Mutating a minibinder against PTS sugar transporter subunit IIA

A lone glutamate stands out among the mostly hydrophobic strand residues at this site on PTS sugar transporter subunit IIA, from an unclassified Rothia. The starting design is a 64-residue minibinder. All structures and binding effects here are computed estimates, and confirming them would take experiments.

Target sequence, possibly one domain of the protein: MFGFRRKKRTATLSTASYTPEELFSPVQGTYKPLNLVGDPVFSSGLLGEGYAVEATEKTINAPVSGRIVLIQNTLQACAICTPQGAEVLIHIGVDVAQRNHYGLKALVETGTQITAGEPLLRISREKEYASTPLPEVMVMVTNMKNFGVNITNNDVREVSSGEHIGYTKPR

Starting design: DIDEYVEKLKDIFKRKDLSAIEKIRLAQDVYDDFKKAHGGPFSDEEVIELWPKMIELILDYLAQ

In silico complex, binder last:
């Protein structure tokens, strides 16, 4: 019995069993370990454990099921709180100068539930920016004192959108 | 009380004597203190209120 949600009684449940939750690729592309991302804030794990996918397609899908609690005004980030309480950050690209090249569009609203694999954001870049490489899409679990990430296969490899990558790891 | 923690977070990112790494780590400490004060490691309602505000402050800071 998974995904059972308790609203008001967490203080007495410090030993409560938290289950791993599945994490998926948000986009078709080249999977790589987060430590290979070219920005040290992300690659050092300062914001949490996770992974990256170098996109080869323009629709970015939810990597995990949960409630959308943030869509950044710049649309470079979305945040999802999972039923088990994992705090998942999705970040699009690392180069601030290139964020306007992607023409990001939100396909969802803050406060809604989303199922893994459902569309989250779209890259709709204008023709004048077609030479800009598509971005890295990073997935990080930011409440790292409570959750890590277990990755099934950490090799650099091609992945499909919705391909299983691993699990949240309760601590 | 969430407003108190939001102001603490904002104050961290206004400091001129701290590195980016130090600011982010202090922000995480403030968030962890909030979670401890409000019933343990986490709950759905408490996560929804403070966590996205902290993340947005961090990301806005990094984009400067």

That glutamate, target Glu87, meets Tyr31 from the binder's second helix and Trp51 from its third, while the loop between these helices lies near target Tyr18. Each variant mutates the working design, meaning the best binder so far.

1. In the Trp51 to Arg variant, predicted recognition of the target is far poorer. The tryptophan rests against target Val69, Ala79, Ile80, Glu87 and Val88 and hydrogen-bonds to Thr142, whereas arginine yields no reliable pose. A flexible, charged side chain probably substitutes badly for a broad ring on this largely nonpolar patch.

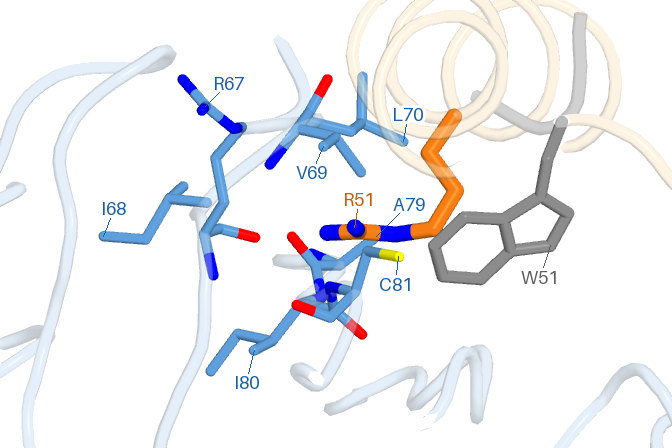
Trp51 to Arg overlaid on the earlier pose, with the old side chain gray, the new one orange and target residues, including Val69, Ala79 and Ile80, blue. Here and below, any dashes link polar atoms that lie close in one sampled model; the text goes by what most predictions agree on, which may be fewer bonds.

2. Here Trp51 to Asn and Ala63 to Lys are examined together. Predicted binding is greatly diminished, and the binder's placement becomes uncertain. Asparagine seems too small and polar to cover the tryptophan's patch. Ala63, late in the third helix, only grazes target Val96 and Arg99, where lysine might meet repulsion, but the two effects cannot be separated.

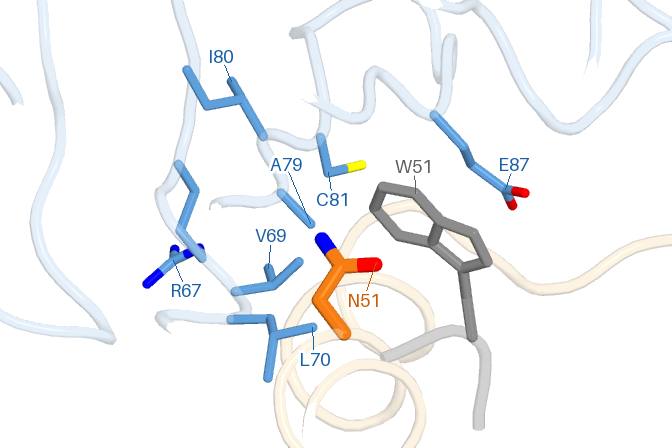
Trp51 to Asn overlaid on the earlier pose, near target Val69, Ala79 and Glu87.

3. The way I see it, Tyr31 to Leu is a large loss for predicted binding. Tyrosine lies against target Glu87 and hydrogen-bonds to it; with leucine, no dependable complex emerges. Leucine is shorter and has no hydroxyl, so it likely leaves the carboxylate short of a polar partner.

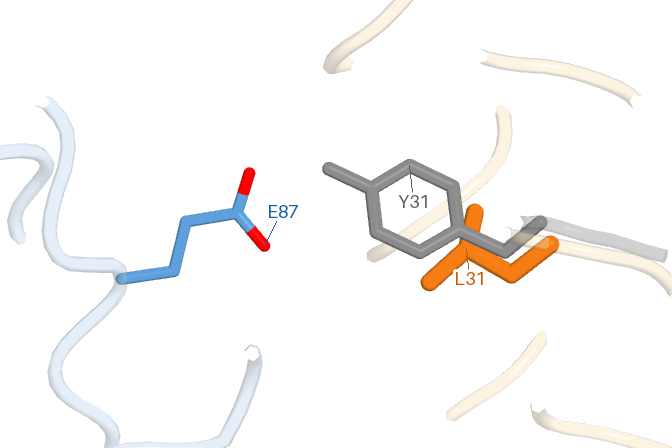
Tyr31 to Leu beside target Glu87.

4. With Trp51 to Lys, modelled recognition is much weaker. Lysine could in principle pair with target Glu87, but the binder finds no convincing position. I infer that a narrow chain with a charged tip cannot replace the ring's packing across the strands.

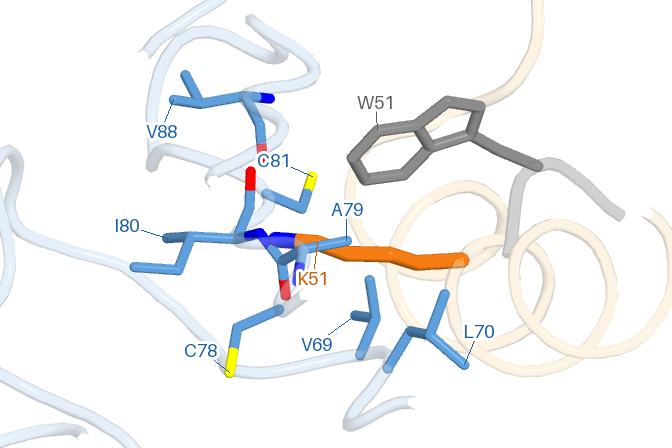
Trp51 to Lys superimposed on the earlier pose, near target Val69, Ala79 and Val88.

5. Here Glu56 to Arg is examined. Computed binding falls sharply. This third-helix glutamate leans on target Leu70 without forming a salt bridge, and the arginine variant cannot be placed reliably. Charge reversal or extra bulk may be responsible, though the contacts do not settle it.

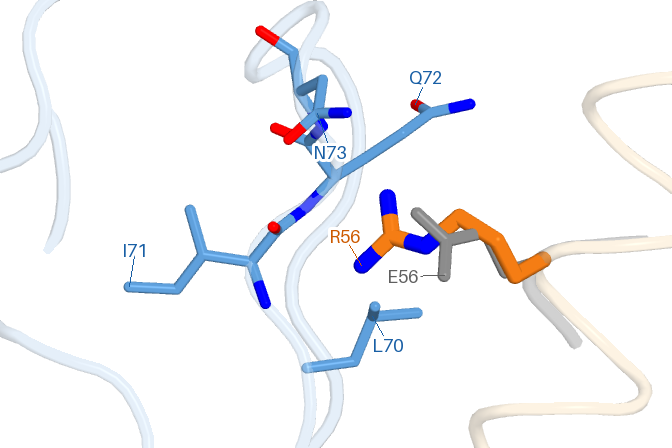
Glu56 to Arg overlaid on the earlier pose, near target Leu70, Gln72 and Asn73.

6. I read Asp60 to Ser as a loss for predicted binding. The aspartate, in the third helix, brushes target Gln72, while serine makes no lasting contact. Binder Ile55 also loses target Thr142, and binder Glu56 loses target Leu70, suggesting that this peripheral position influences how the helix sits.

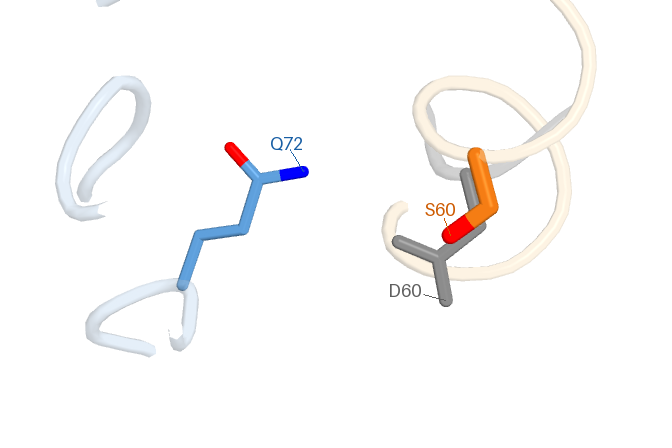
Asp60 to Ser beside target Gln72.

7. In the variant combining Phe42 to Pro with Trp51 to Arg, predicted recognition is far poorer. Phe42, in the binder's loop, nestles against target Tyr18, Gly85, Asn146 and Phe147. With both aromatic rings gone, there is no trustworthy pose. The arginine is damaging alone, so this pair says little about the proline.

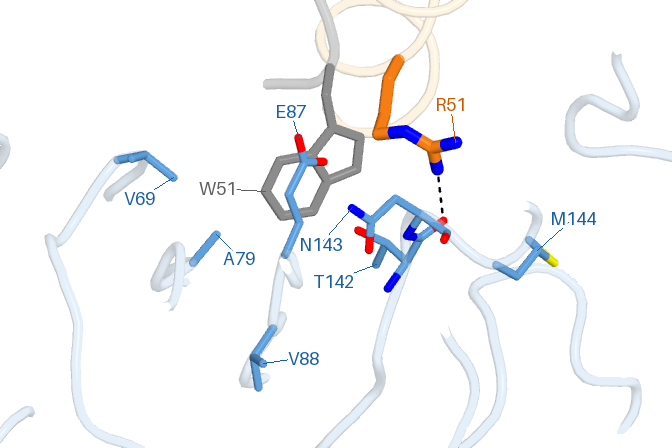
Trp51 to Arg with target Val69, Glu87 and Thr142.

8. Here Phe42 to Pro is examined alone. Modelled binding is greatly reduced, and the complex is again poorly defined. In the starting design, the loop may need the phenyl ring to reach target Tyr18 and Phe147, or may not accommodate a second rigid proline directly after binder Pro41.

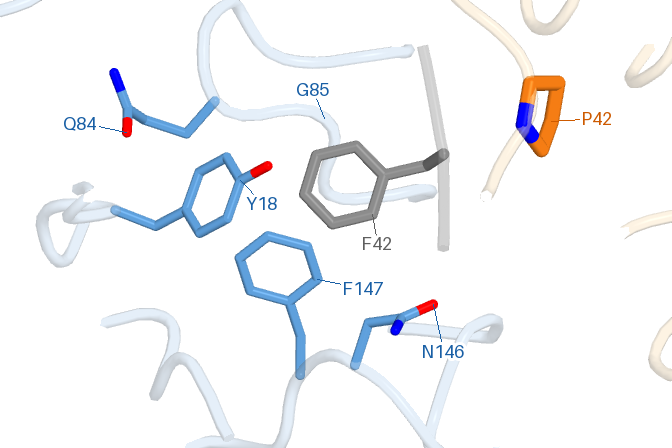
Phe42 to Pro superimposed on the earlier pose, near target Tyr18, Gly85 and Phe147.

9. As I see it, Ile55 to Met with Leu59 to Met is a loss for predicted binding. In the third helix, Ile55 contacts target Leu70, Leu89 and Thr142, and Leu59 contacts target Gln72 and His91. The variant docks differently: Met55 just skims target Ser44, and Met59 has no stable partner. Branched side chains may seat this helix better than flexible ones, though neither mutation is isolated.

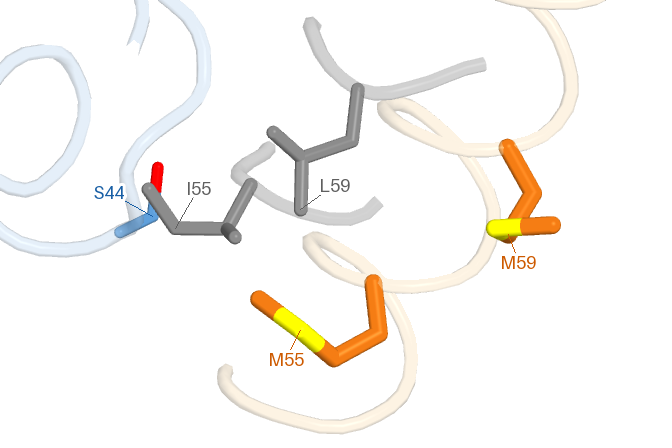
Ile55 to Met and Leu59 to Met near target Ser44, with the old binder overlaid on the new pose.

10. In the Arg25 to Trp and Gly39 to Met variant, computed recognition is much poorer. Arg25, in the second helix, lightly touches target Leu46, and its replacement holds no contact. Loop position 39 has no steady partner before or after. These contacts do not explain so large a drop.

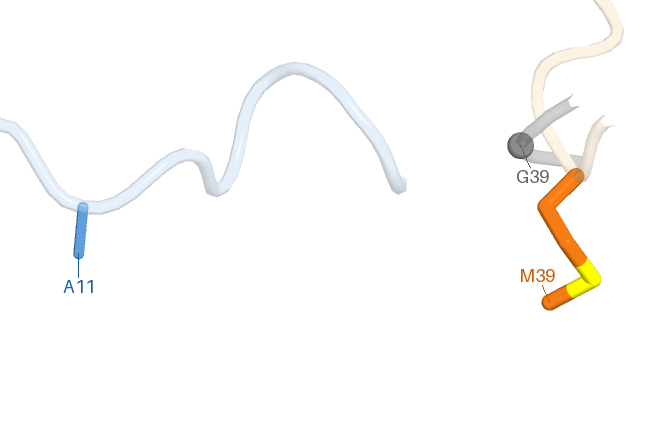
Gly39 to Met with target Ala11.

11. Here Pro41 to Ala and Ile55 to Leu are examined. Predicted binding is enhanced, and both enter the working design. Loop position 41 gives up a faint contact with target Asn146, while Leu55 keeps target Leu70 and Leu89 but not Thr142. Elsewhere, binder Ile24 gains target Leu47 and binder Leu59 loses target His91. A freer loop or a reseated helix could account for the gain, which belongs to the pair.

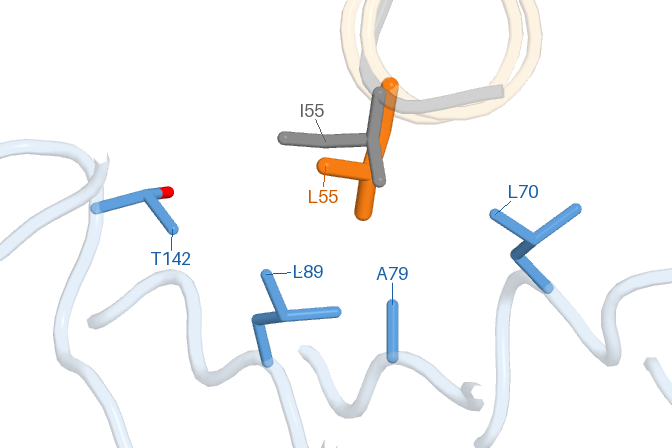
Ile55 to Leu among target Leu70, Ala79, Leu89 and Thr142.

12. To my eye, Phe42 to Gln is close to a non-event for predicted binding, and it is not kept. In the current working design, Phe42 only grazes target Gly85, and glutamine makes no persistent contact. With the ring already largely disengaged, there is presumably little to lose.

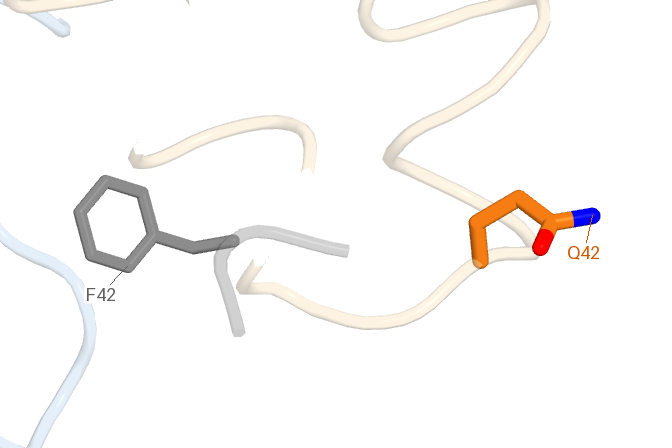
Phe42 to Gln, with the old binder overlaid on the new pose and no target residue close enough to draw.

13. With Asp33 to Glu and Trp51 to Asn, modelled recognition is far weaker. Asp33, in the second helix, has no regular target partner, whereas Trp51 covers its strand patch, now including target Cys81. The variant has no credible pose. Losing the ring is the likelier cause, although the pair does not prove it.

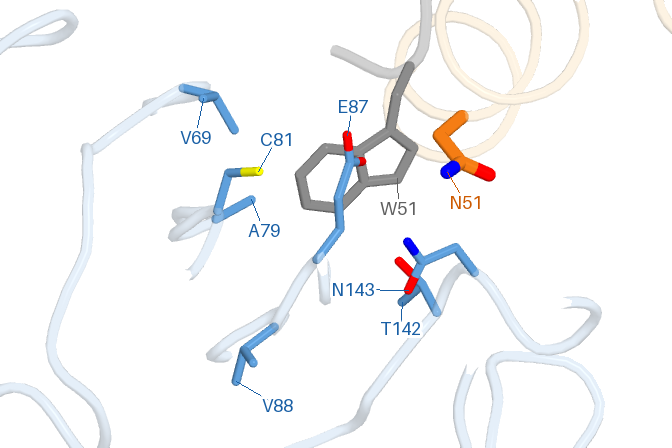
Trp51 to Asn with target Val69, Cys81, Glu87 and Thr142.

14. Here Ile24 to Tyr is examined. Predicted binding is severely diminished. At this second-helix position, tyrosine keeps the contacts with target Leu46 and Leu47 and adds Val41. However, binder Arg25 comes off target Leu46, and binder Gln28 loses its hydrogen bond to that residue's backbone. The larger ring probably wedges its neighbours away.

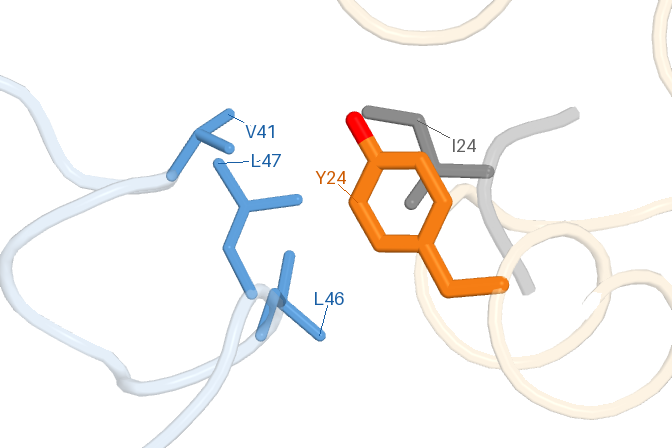
Ile24 to Tyr against target Val41, Leu46 and Leu47.

15. The way I see it, Phe42 to Pro on the current working design is a gain for predicted binding, and it is carried forward. Where phenylalanine only skims target Gly85, proline fits against Tyr18, Gly85, Asn146 and Phe147. The same mutation is harmful in variant 8, so its effect depends on having Ala41, Leu55 or both. Plausibly the loop can use a proline here once the neighbouring one is gone.

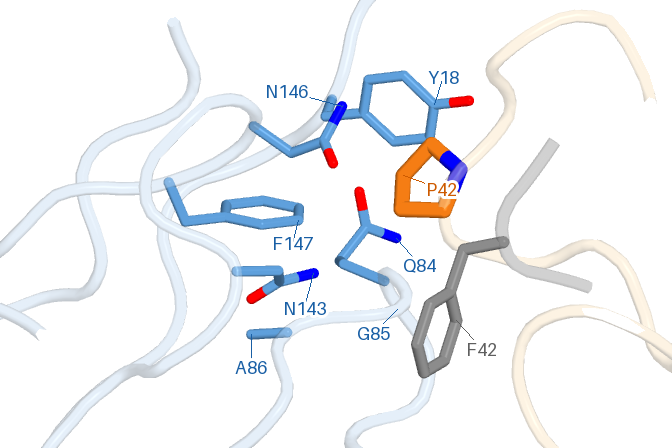
Phe42 to Pro with target Tyr18, Gly85, Asn146 and Phe147.

16. In the Trp51 to Lys variant of this working design, predicted recognition is again far poorer. The ring's packing and its hydrogen bond to target Thr142 give way to an unresolved pose. The revised loop apparently cannot compensate for losing the tryptophan.

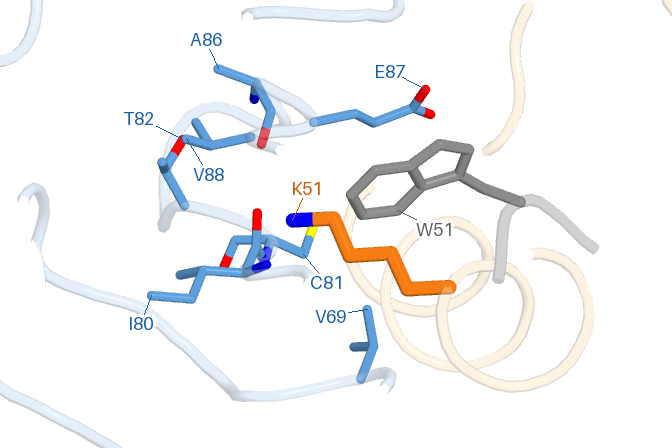
Trp51 to Lys overlaid on the earlier pose, near target Val69, Cys81 and Glu87.

17. Here Ala63 to Gly is examined. Computed binding is essentially unaffected, and alanine stays. Both residues hydrogen-bond to target Arg99 through their own backbone, which likely explains why the methyl group is dispensable at this end of the helix.

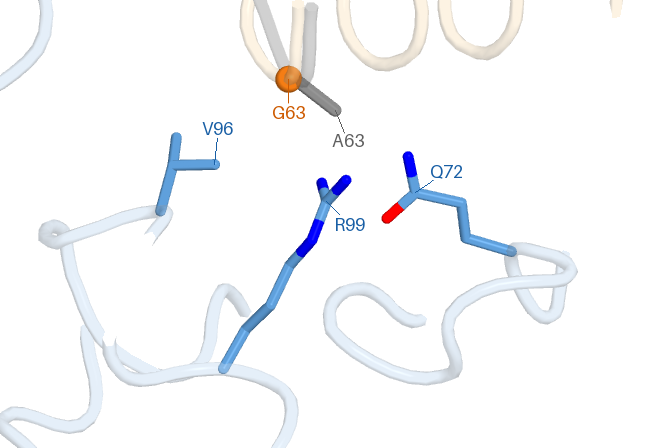
Ala63 to Gly near target Gln72, Val96 and Arg99.

18. I read Ser43 to Arg as a gain for modelled binding, and it joins the working design. The loop serine scarcely reaches target Tyr18 and Gly85, while arginine lies against Tyr18 and Gln84. No salt bridge appears, so the benefit probably comes from longer reach and added packing on an aromatic and polar surface.

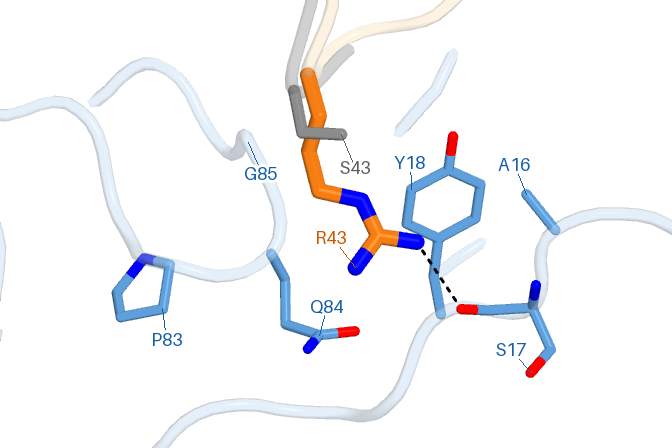
Ser43 to Arg with target Tyr18, Gln84 and Gly85.

19. In the Ala20 to Val and Trp51 to Arg variant, predicted recognition is poorer, and neither mutation is kept. Position 20, in the second helix, makes no sustained contact either way. Arg51 forms a salt bridge with target Glu87, touches Thr142 and Asn143, and hydrogen-bonds to the Thr142 backbone. Yet it abandons the nonpolar patch, and binder Tyr31 loses its hold on target Glu87. Binder Leu55 picks up that glutamate, while binder Leu59 loses target Ala77. The new ion pair seems not to repay these losses, though a contribution from valine cannot be excluded.

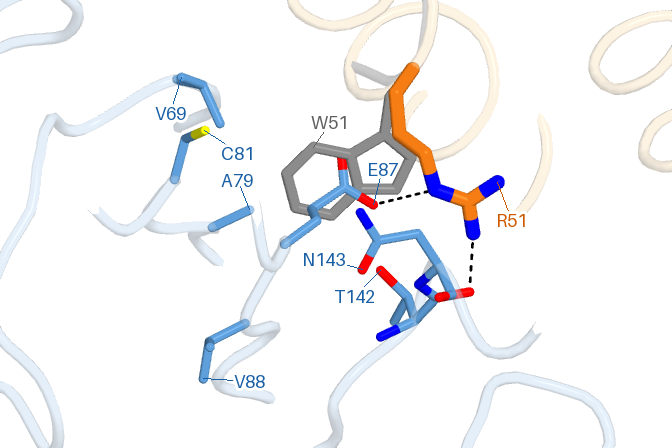
Trp51 to Arg with target Glu87, Thr142 and Asn143.

The best design overall is variant 18, which carries Pro41 to Ala, Phe42 to Pro, Ser43 to Arg and Ile55 to Leu. It is predicted to bind far better than the starting design, and its interface is modelled with confidence.

Final design: DIDEYVEKLKDIFKRKDLSAIEKIRLAQDVYDDFKKAHGGAPRDEEVIELWPKMLELILDYLAQ

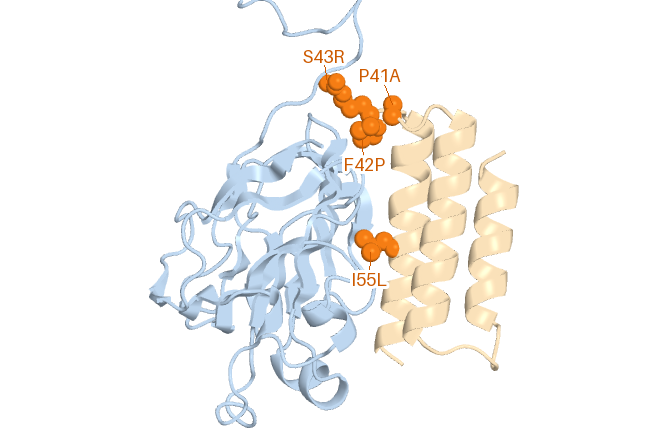
The final complex, with the target pale blue, the binder pale orange and side chains that differ from the start as orange spheres.

For this target, the predictions favor a binder built around two aromatic residues: Trp51, covering the nonpolar strand patch and hydrogen-bonding to target Thr142, and Tyr31, partnering target Glu87. Around them they favor branched hydrophobic side chains, with Leu55 and Leu59 near target Leu89, and Ile24 on target Leu46 and Leu47, compact enough to let binder Gln28 reach the target backbone. Binder Glu56 and Asp60 are best retained. Binder Asp32 keeps a salt bridge with target Lys145, though no variant tests it.

In the binder's loop, the predictions favor Pro42 and the long Arg43 beside target Tyr18, with the proline helping only in the design that already has Ala41 and Leu55. Binder position 63 contacts the target through its backbone and accepts alanine or glycine. The changes to avoid, on these estimates, are charged or small polar residues at 51, leucine at 31, a bulky ring at 24, arginine at 56, serine at 60, paired methionines at 55 and 59, and tryptophan at 25 combined with methionine at 39.